# Pairing a minibinder with a strand of MoaE

A phenylalanine sits midway along an accessible β-strand of MoaE, offering an aromatic surface to any partner that lies alongside. This MoaE, a molybdenum cofactor biosynthesis protein from Chloroflexota, is the target of a 66-residue minibinder. All structures here are computed, and every gain, loss or tie in binding is assessed computationally, not measured.

Target sequence: MSNYSTSKWRFIINKSGEQFDIILTEEKLNESNFIDTNFGKSDGSEVIFLGITRDNNFGRNVSKLFYESYQDMALLEIEKIILQILSKWDISFLKVIHRLGFVYPSELSMILSVKSKHRKESFEASQYFVDELKKTVPIWKKEFFDDGTMWINDKIVE

Starting binder: VPRRIFPDDWYFLLIVIFRKGDDYVVTVRRFDDDDFASYPESVVVVSPDNIERAVKYLLERLRRLQ

Backbone model:
């Protein structure tokens, strides 16, 4: 029963259900992670939010971010948000990919795709997801600047 | 345990794809939190086979306007 390795960080971790996919990954993301060439032949709409790492914050040049998390807890909390969304809107499918580890300026930090018959539902659901993600999911960020300072837990540290 | 996850570390690109008749409307817009009214929305209408090309085109165009 206690045979789970409690200390191993996983490069990629996921959870899926009938109407959703959740992926947390150190793998760099690109257009192939959200472009679907068969989209729309049977579907009504898709809304895609791309969270992209800024190259500037607090008047400083950002050199990189580092995302860490309690991986299993992050998956559970994200699933909880998705289940709330599925109870509130008529969503066909929701996919979220969030980066972990080092992420560099202009890289994708998150991809959120929400499909439904009408774009209003997809748009409202995606806004809800991003707002709740910021509030509840245990993914933490360290932001590193070119001047050697960094941002940790809403504080700049030298 | 810090509760704040993403304080101002991202900007967003919003891509909206929806059917209109036999064609698809593809839009791309940038916004920083709730300030998406400050950024121009790019829109094209394409056949289904051109949705991927349209998304790539609009994303590249928006990047060049930065």
């Amino acid at each position: 029963m206690s045979n789970y390795s409690t200390s191993k960080w996983r490069f990629i971790i996921n959870k899926s259900g009938e109407q959703f996919d959740i992926i947390l990954t150190e793998e760099k993301l690109n257009e192939s992670n959200f472009i679907d060439t068969n989209f729309g032949k049977s579907d009504g709409s898709e809304v895609i939010f791309l969270g992209i790492t800024r190259d500037n914050n607090f008047g400083r040049n950002v050199s990189k971010l580092f995302y860490e998390s309690y991986q299993d807890m992050a998956l559970l909390e994200i699933e909880k948000i998705i289940l709330q969304i599925l109870s509130k809107w008529d969503i066909s499918f929701l996919k979220v990919i969030h980066r972990l580890g080092f992420v560099y300026p202009s890289e994708l930090s998150m991809i959120l795709s929400v499909k439904s018959k009408h774009r209003k539902e997809s748009f409202e659901a995606s806004q809800y997801f991003v707002d709740e993600l910021k509030k509840t999911v245990p993914i933490w960020k360290k932001e590193f600047f070119d001047d050697g300072t960094m941002w940790i837990n809403d504080k700049i540290v030298e | 345990v810090p509760r704040r996850i993403f304080p101002d570390d991202w900007y967003f690109l919003l891509i909206v794809i929806f059917r209109k008749g036999d064609d698809y409307v593809v839009t791309v817009r940038r916004f920083d939190d709730d300030d998406f009214a400050s950024y121009p929305e790019s829109v094209v209408v394409v056949s289904p086979d051109n949705i991927e090309r349209a998304v790539k085109y609009l994303l590249e165009r928006l990047r060049r306007l930065q």

That phenylalanine is the target's Phe49. The binder's first strand runs beside it, making backbone hydrogen bonds to the target's Gly44, Glu46, Ile48, Leu50 and Ile52. The binder's preceding loop reaches toward the target's Arg54 and Lys141, while its helix covers the target's Phe34 and Ile35. Each step changes the incumbent, the best design so far.

## 1. I5L and R19F

The binder's loop residue Ile5 grazes the target's Ile139 and Lys141, and Arg19, on the first strand, makes a backbone hydrogen bond to the target's Gly44. The variant scores level with the incumbent, which stays. Leu5 makes only glancing contacts, while Phe19 keeps the bond and rests against Gly44. A main-chain bond can survive a very different side chain, which probably explains the tolerance.

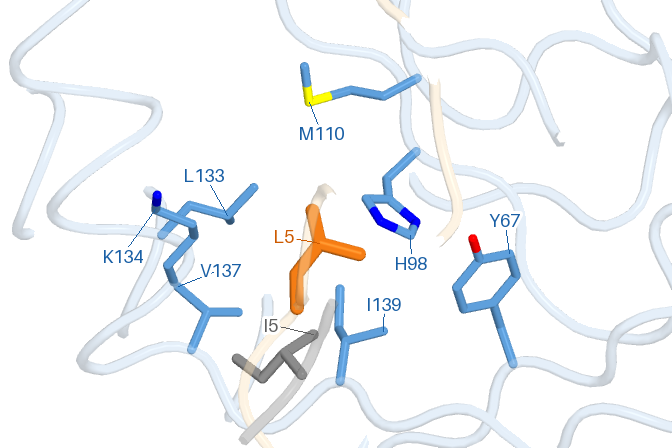
I5L near the target's Leu133, Lys134 and Ile139, with the old side chain gray, the new one orange and target residues blue. These views use one predicted model apiece and draw its polar contacts as dashes; some don't hold up in repeat predictions, and the text doesn't count them.

## 2. P2I and I17E

The binder's Pro2 has no stable partner, whereas Ile17 lies against the target's Phe39 and pairs its backbone with Glu46. Predicted binding is far weaker, and the variant is dropped. The model cannot place it reliably. A carboxylate beside an aromatic ring and near another glutamate is the likelier culprit, though neither change is tested alone.

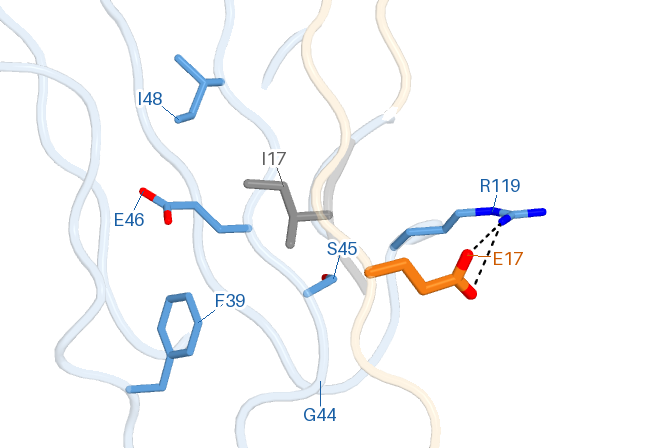
I17E with the target's Phe39, Glu46 and Ile48.

## 3. R3M and I51R

The binder's loop residue Arg3 makes no lasting contact, and Ile51, on the helix, just reaches the target's Phe39. Together these changes are expected to hurt. Met3 stays free, Arg51 leans on Phe39, and the binder's Asp33 loses its salt bridge to the target's Lys134. Charge may suit position 51 poorly, but the contacts give no clear explanation.

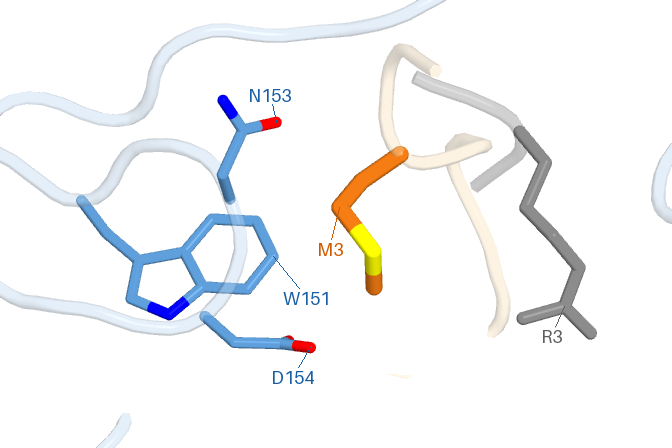
R3M with the target's Trp151, Asn153 and Asp154, the old binder overlaid on the new pose.

## 4. I5A, W10L and I15L

Besides the peripheral Ile5, this step alters two well-engaged binder residues. Trp10 contacts the target's Gly51, Ile52, His98, Ser109 and Met110, with hydrogen bonds to Tyr67, Ser109 and Arg54; Ile15 meets the target's Phe34, Ile48 and Leu50. The variant scores below the incumbent.

Leu10 no longer reaches Gly51, His98 or Met110, and cannot hydrogen-bond through its side chain. Leu15 keeps Ile48 but loses Phe34 and Leu50, while Ala5 skims the target's Trp151. Poorer filling at 10, 15 or both is the plausible cost.

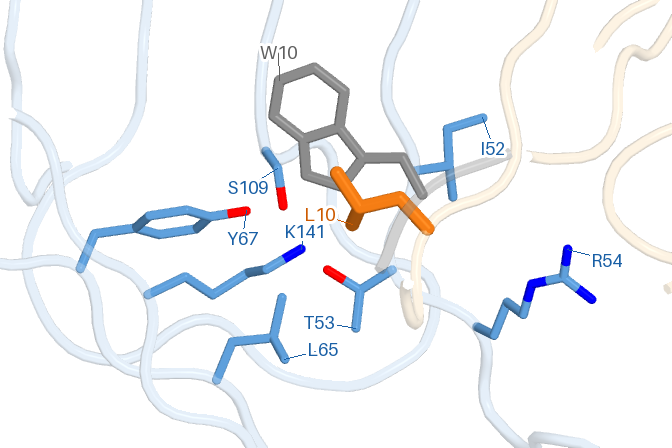
W10L among the target's Ile52, Thr53, Tyr67 and Ser109.

## 5. D9L, L14K and D33Y

The binder's Asp9 hydrogen-bonds to the target's Tyr67 and Arg54 and touches Leu65 and Lys141. Leu14 lies against the target's Phe49 and Phe123, and Asp33 forms a salt bridge with its Lys134. This combination is predicted to bind much more weakly.

Leu9 keeps the backbone bond to Arg54 but shifts toward the target's Asn57 and Glu143, and Tyr33 only brushes Arg54. Lys14 remains among the phenylalanines, bringing charge into a greasy patch. That mismatch and the removal of acids near lysines could both contribute.

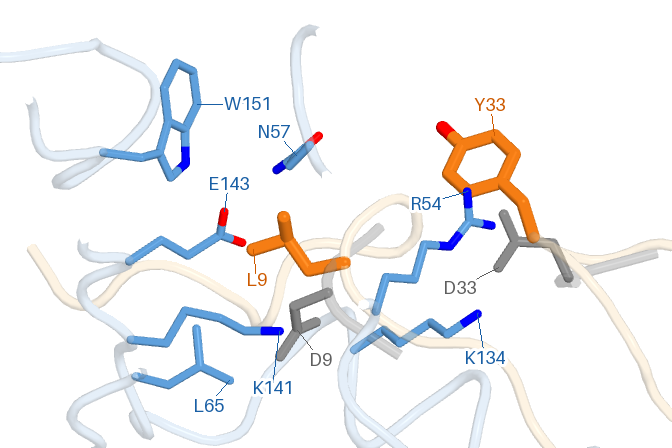
D9L and D33Y with the target's Arg54, Asn57, Lys134 and Glu143.

## 6. I5V, R19Y and K56L

The binder's Ile5 and backbone-bonded Arg19 change along with Lys56, a helix residue touching the target's Ile35. Predicted binding hardly moves, so the incumbent stands. Val5 grazes the target's Lys134, Tyr19 retains the Gly44 bond, and Leu56 adds contact with the target's Glu31. The binder's Asp33 again loses its salt bridge, suggesting that this link is dispensable.

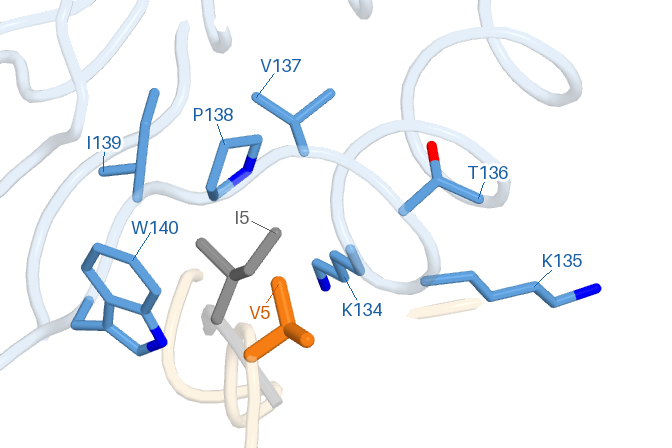
I5V near the target's Lys134, Val137 and Ile139.

## 7. I5M and D8Q

The binder's Ile5 and Asp8 both touch the target lightly, the latter at Arg54. The predicted result is a tie, and neither change is kept. Met5 finds no regular partner, Gln8 skims the target's Arg54 and Asn57, and the binder's Val55 slips off the target's Ile35. These loop side chains seem too loosely engaged to matter much.

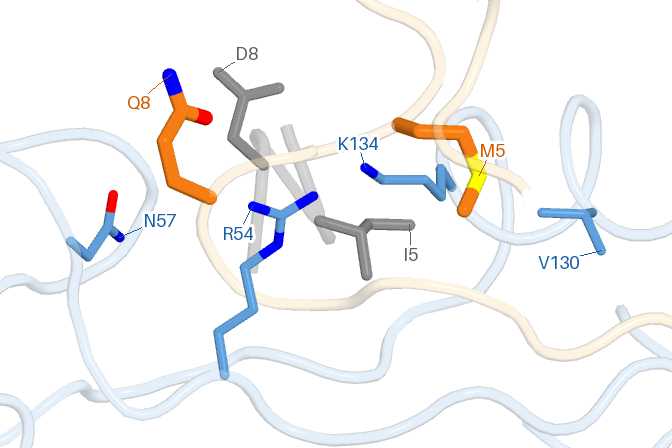
I5M and D8Q with the target's Arg54, Asn57 and Lys134, the old binder overlaid on the new pose.

## 8. P7Y and L13F

In the binder's loop, Pro7 rests on the target's Lys141; on the strand, Leu13 bonds to the backbone of the target's Leu50 and touches Leu50 and Ile52. The pair is expected to hurt binding. Phe13 keeps those partners, but Tyr7 moves to the target's Leu133 and Lys134, and the binder's Trp10 loses its hydrogen bond to the target's Ser109. A rearranged loop or excess bulk at 13 may be responsible.

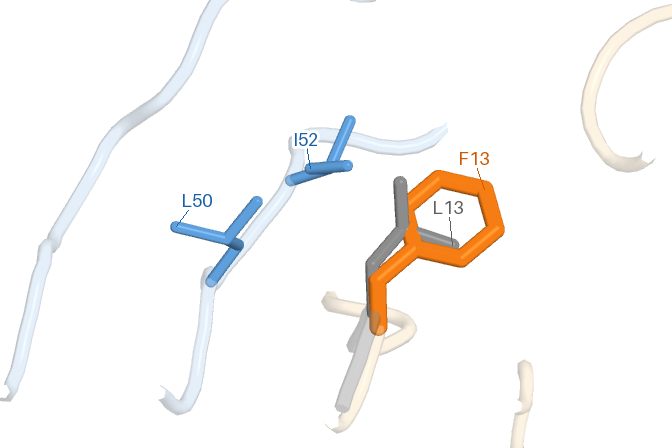
L13F beside the target's Leu50 and Ile52.

## 9. P2L, P7A and D32H

The binder's Pro2 is free, Pro7 touches the target's Lys141, and Asp32, on the second strand, forms a salt bridge with the target's Arg54. Weaker binding is predicted. Leu2 finds the target's Trp140, but Ala7 and His32 make no sustained contact, and the binder's Trp10 and Tyr11 also let go of Arg54. Losing the prolines may loosen the loop, while histidine is a poor substitute for an acid beside arginine.

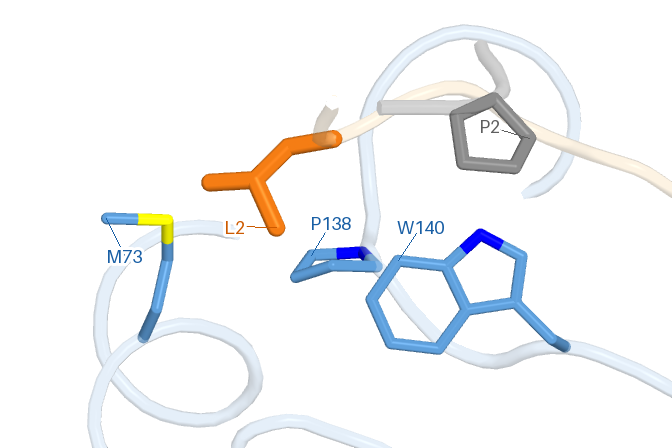
P2L near the target's Met73, Pro138 and Trp140, the old binder overlaid on the new pose.

## 10. P7V, L14V and I15R

The binder's Pro7, against the target's Lys141, changes with Leu14, against Phe49 and Phe123, and Ile15, against Phe34, Ile48 and Leu50. The variant scores far below the incumbent, and no trustworthy binding arrangement emerges. Arginine would put charge among hydrophobic residues, and valine shortens the reach at 14. Either could undermine the strand pairing, and the loop change may add to the cost.

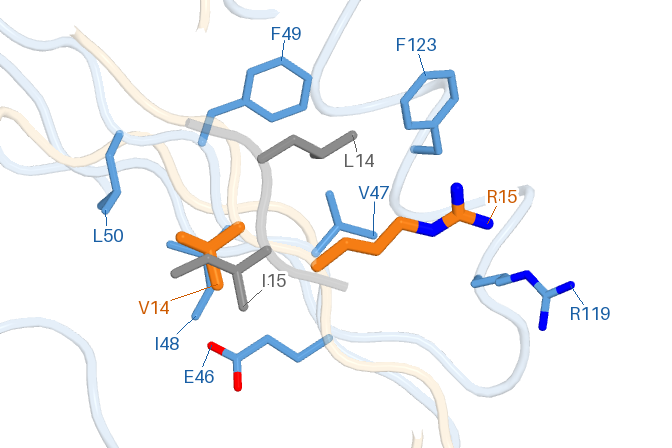
I15R and L14V near the target's Ile48, Phe49 and Phe123, the variant overlaid on the earlier design's pose.

## 11. L13V and Y24W

The binder's Leu13 sits on the target's Leu50 and Ile52, while Tyr24, on the second strand, only skirts the target's Gly40, Lys41 and Asp43. This variant is predicted to bind more tightly and becomes the incumbent.

Val13 keeps the leucine's contacts and backbone bond. Trp24 settles against the target's Phe39 and Gly44, and the binder's Arg19 now also rests on Gly44. Valine favors β-strands and the larger indole covers more surface, so both may contribute.

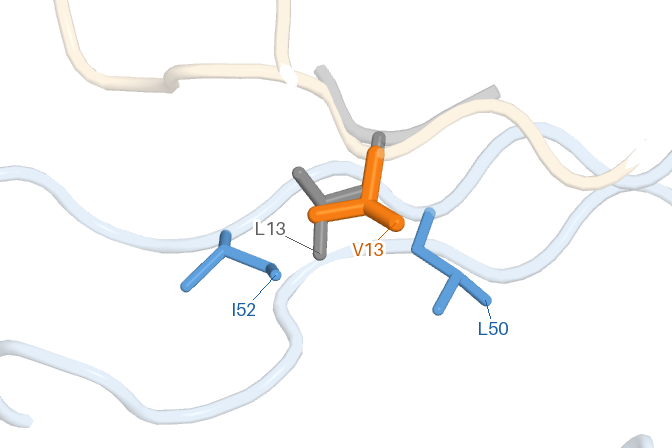
L13V beside the target's Leu50 and Ile52.

## 12. D9E and D33E

In this incumbent, the binder's Asp9 forms a salt bridge with the target's Lys141, and Asp33 grazes the target's Arg54. Lengthening both acids leaves predicted binding essentially unchanged, and neither is adopted. Glu9 retains the bridge and adds the target's Leu65 and Tyr67. Glu33 pairs with the target's Lys134 but also approaches its Asp131, so attraction and repulsion may cancel.

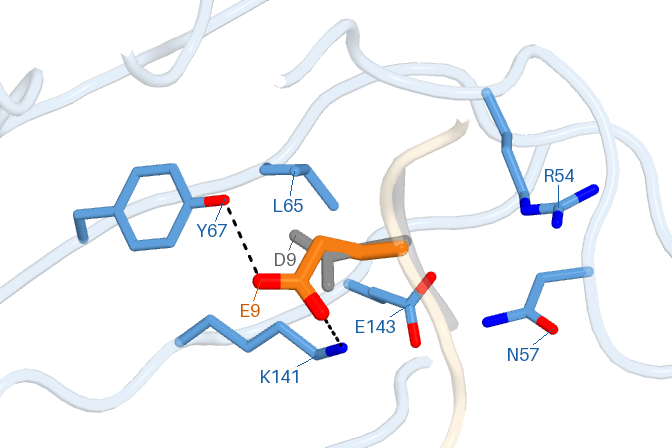
D9E among the target's Leu65, Tyr67 and Lys141.

## 13. I5M and E52K

The binder's Ile5 now has no consistent partner. Glu52, on the helix, touches the target's Ile35 and Thr37 and hydrogen-bonds to the Thr37 backbone. The variant scores about the same, leaving the incumbent in place. Met5 stays unengaged, and Lys52 keeps only Ile35. Tolerance of a charge reversal suggests that the Thr37 bond contributes little.

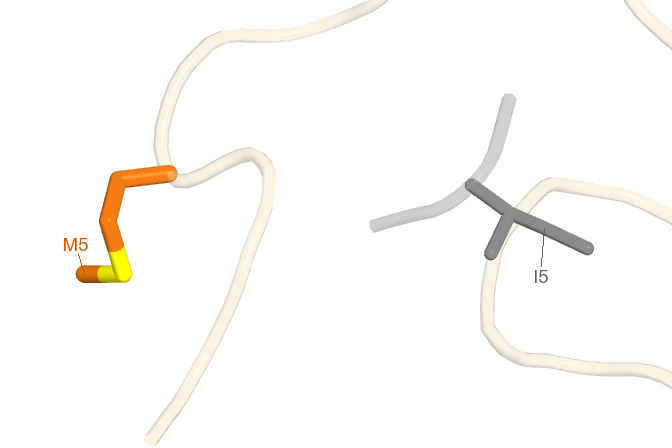
I5M with no target residue close enough to draw, the old binder overlaid on the new pose.

## 14. I5D, Y11N and F18W

The binder's Ile5 is free. Tyr11 touches the target's Ile52 and Arg54 and pairs with the Ile52 backbone, while Phe18 lies against the target's Ser45 and Arg119. The combination is expected to help, and all three changes are carried forward.

Asp5 remains free, Asn11 keeps only the backbone bond, and Trp18 has the same partners as before. The binder's Ile51 settles on the target's Phe39, though Trp10 loses the target's His98 and its hydrogen bonds to Arg54 and Tyr67. A broader ring against Arg119 might be beneficial, but the contacts do not readily explain the gain.

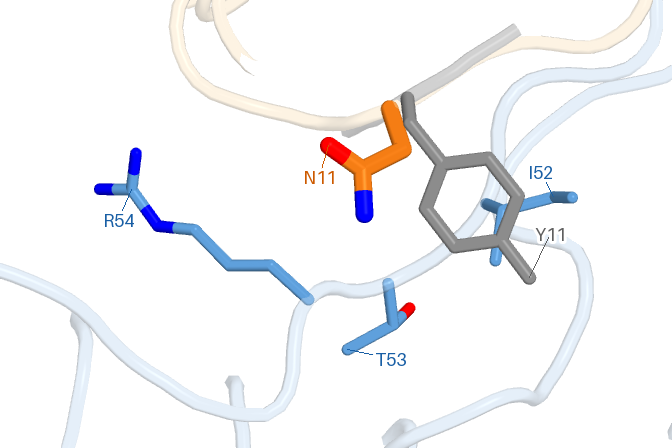
Y11N beside the target's Ile52, Thr53 and Arg54.

## 15. P40G and R64Y

Neither the binder's loop residue Pro40 nor its helix residue Arg64 makes regular contact with the target. The variant scores below the incumbent and is set aside. The replacements also stay clear, yet the binder's Trp10 loses the target's Ser109, and Ile17 loses the target's Phe39. The effect is presumably indirect, perhaps through glycine making the binder more flexible.

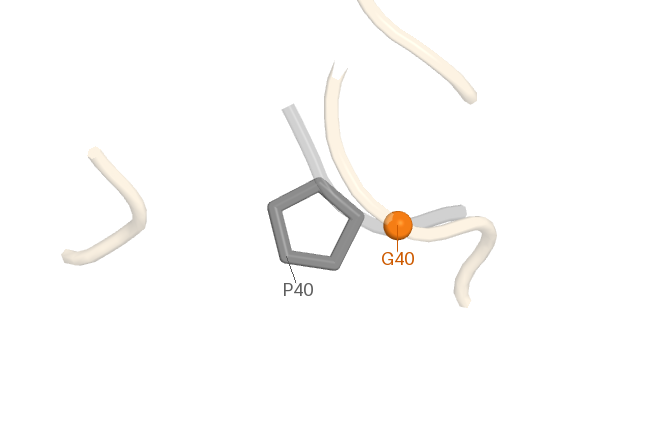
P40G, with no target residue near enough to draw.

## 16. R4L and D9E

The binder's Arg4 has no settled partner, and Asp9 forms a salt bridge with the target's Lys141. Predicted binding holds steady, and the incumbent is retained. Leu4 stays free, while Glu9 gives up the bridge and merely brushes the target's Lys134. That particular ion pair therefore seems inessential here.

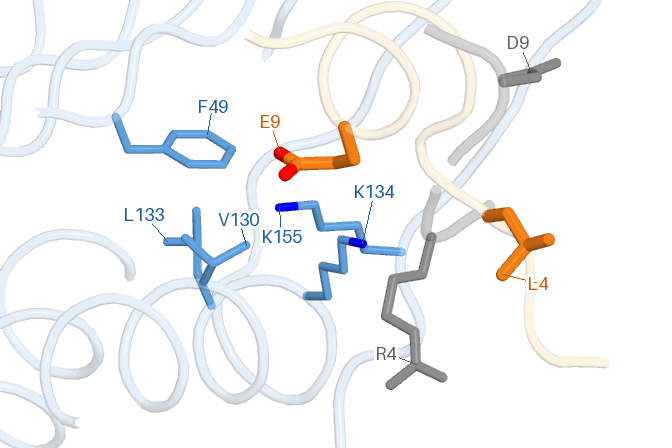
D9E and R4L with the target's Val130, Leu133 and Lys134, the old binder overlaid on the new pose.

## What this target wants

The best design is the one from step 14, carrying I5D, Y11N, L13V, F18W and Y24W. It is predicted to bind far more tightly than the start, with a confidently modelled interface.

Final binder: VPRRDFPDDWNFVLIVIWRKGDDWVVTVRRFDDDDFASYPESVVVVSPDNIERAVKYLLERLRRLQ

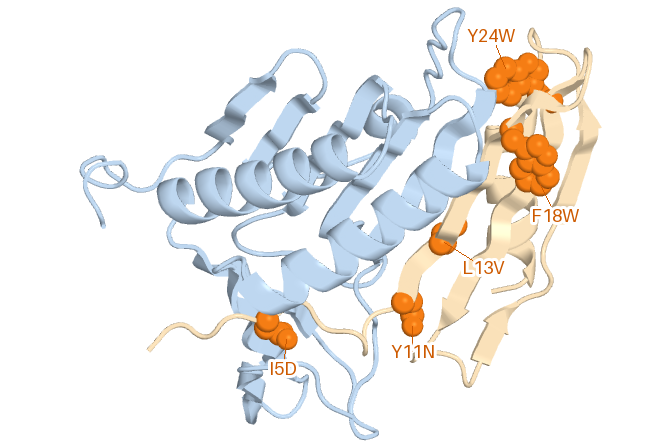
The final complex, with the target pale blue, the binder pale orange and side chains that differ from the start as orange spheres.

The predictions favor a binder strand whose positions 11, 13, 15, 17 and 19 pair with the target's backbone from Ile52 to Gly44, with hydrophobic side chains along its middle. The binder's Phe12 and Leu14 cover the target's Phe49, with Leu14 also reaching Phe123. A compact Val13 suits the target's Leu50, Ile15 fits its Phe34 and Ile48, and Ile17 meets its Phe39.

Large aromatics flank this core in the favored design: Trp10 against the target's Gly51, Ile52, Ser109 and Met110, Trp18 against Ser45 and Arg119, and Trp24 against Phe39 and Gly44. The binder's helix adds cover over the target's Phe34 and Ile35. Binder positions 5 and 19 accept varied side chains, and position 9 takes either acid.

Above all, the predictions argue against charge at binder positions 14, 15 and 17. They also caution against shrinking Trp10, enlarging position 13, or replacing Pro7 or Pro40. Because every change came with others, these preferences remain inferences from combinations.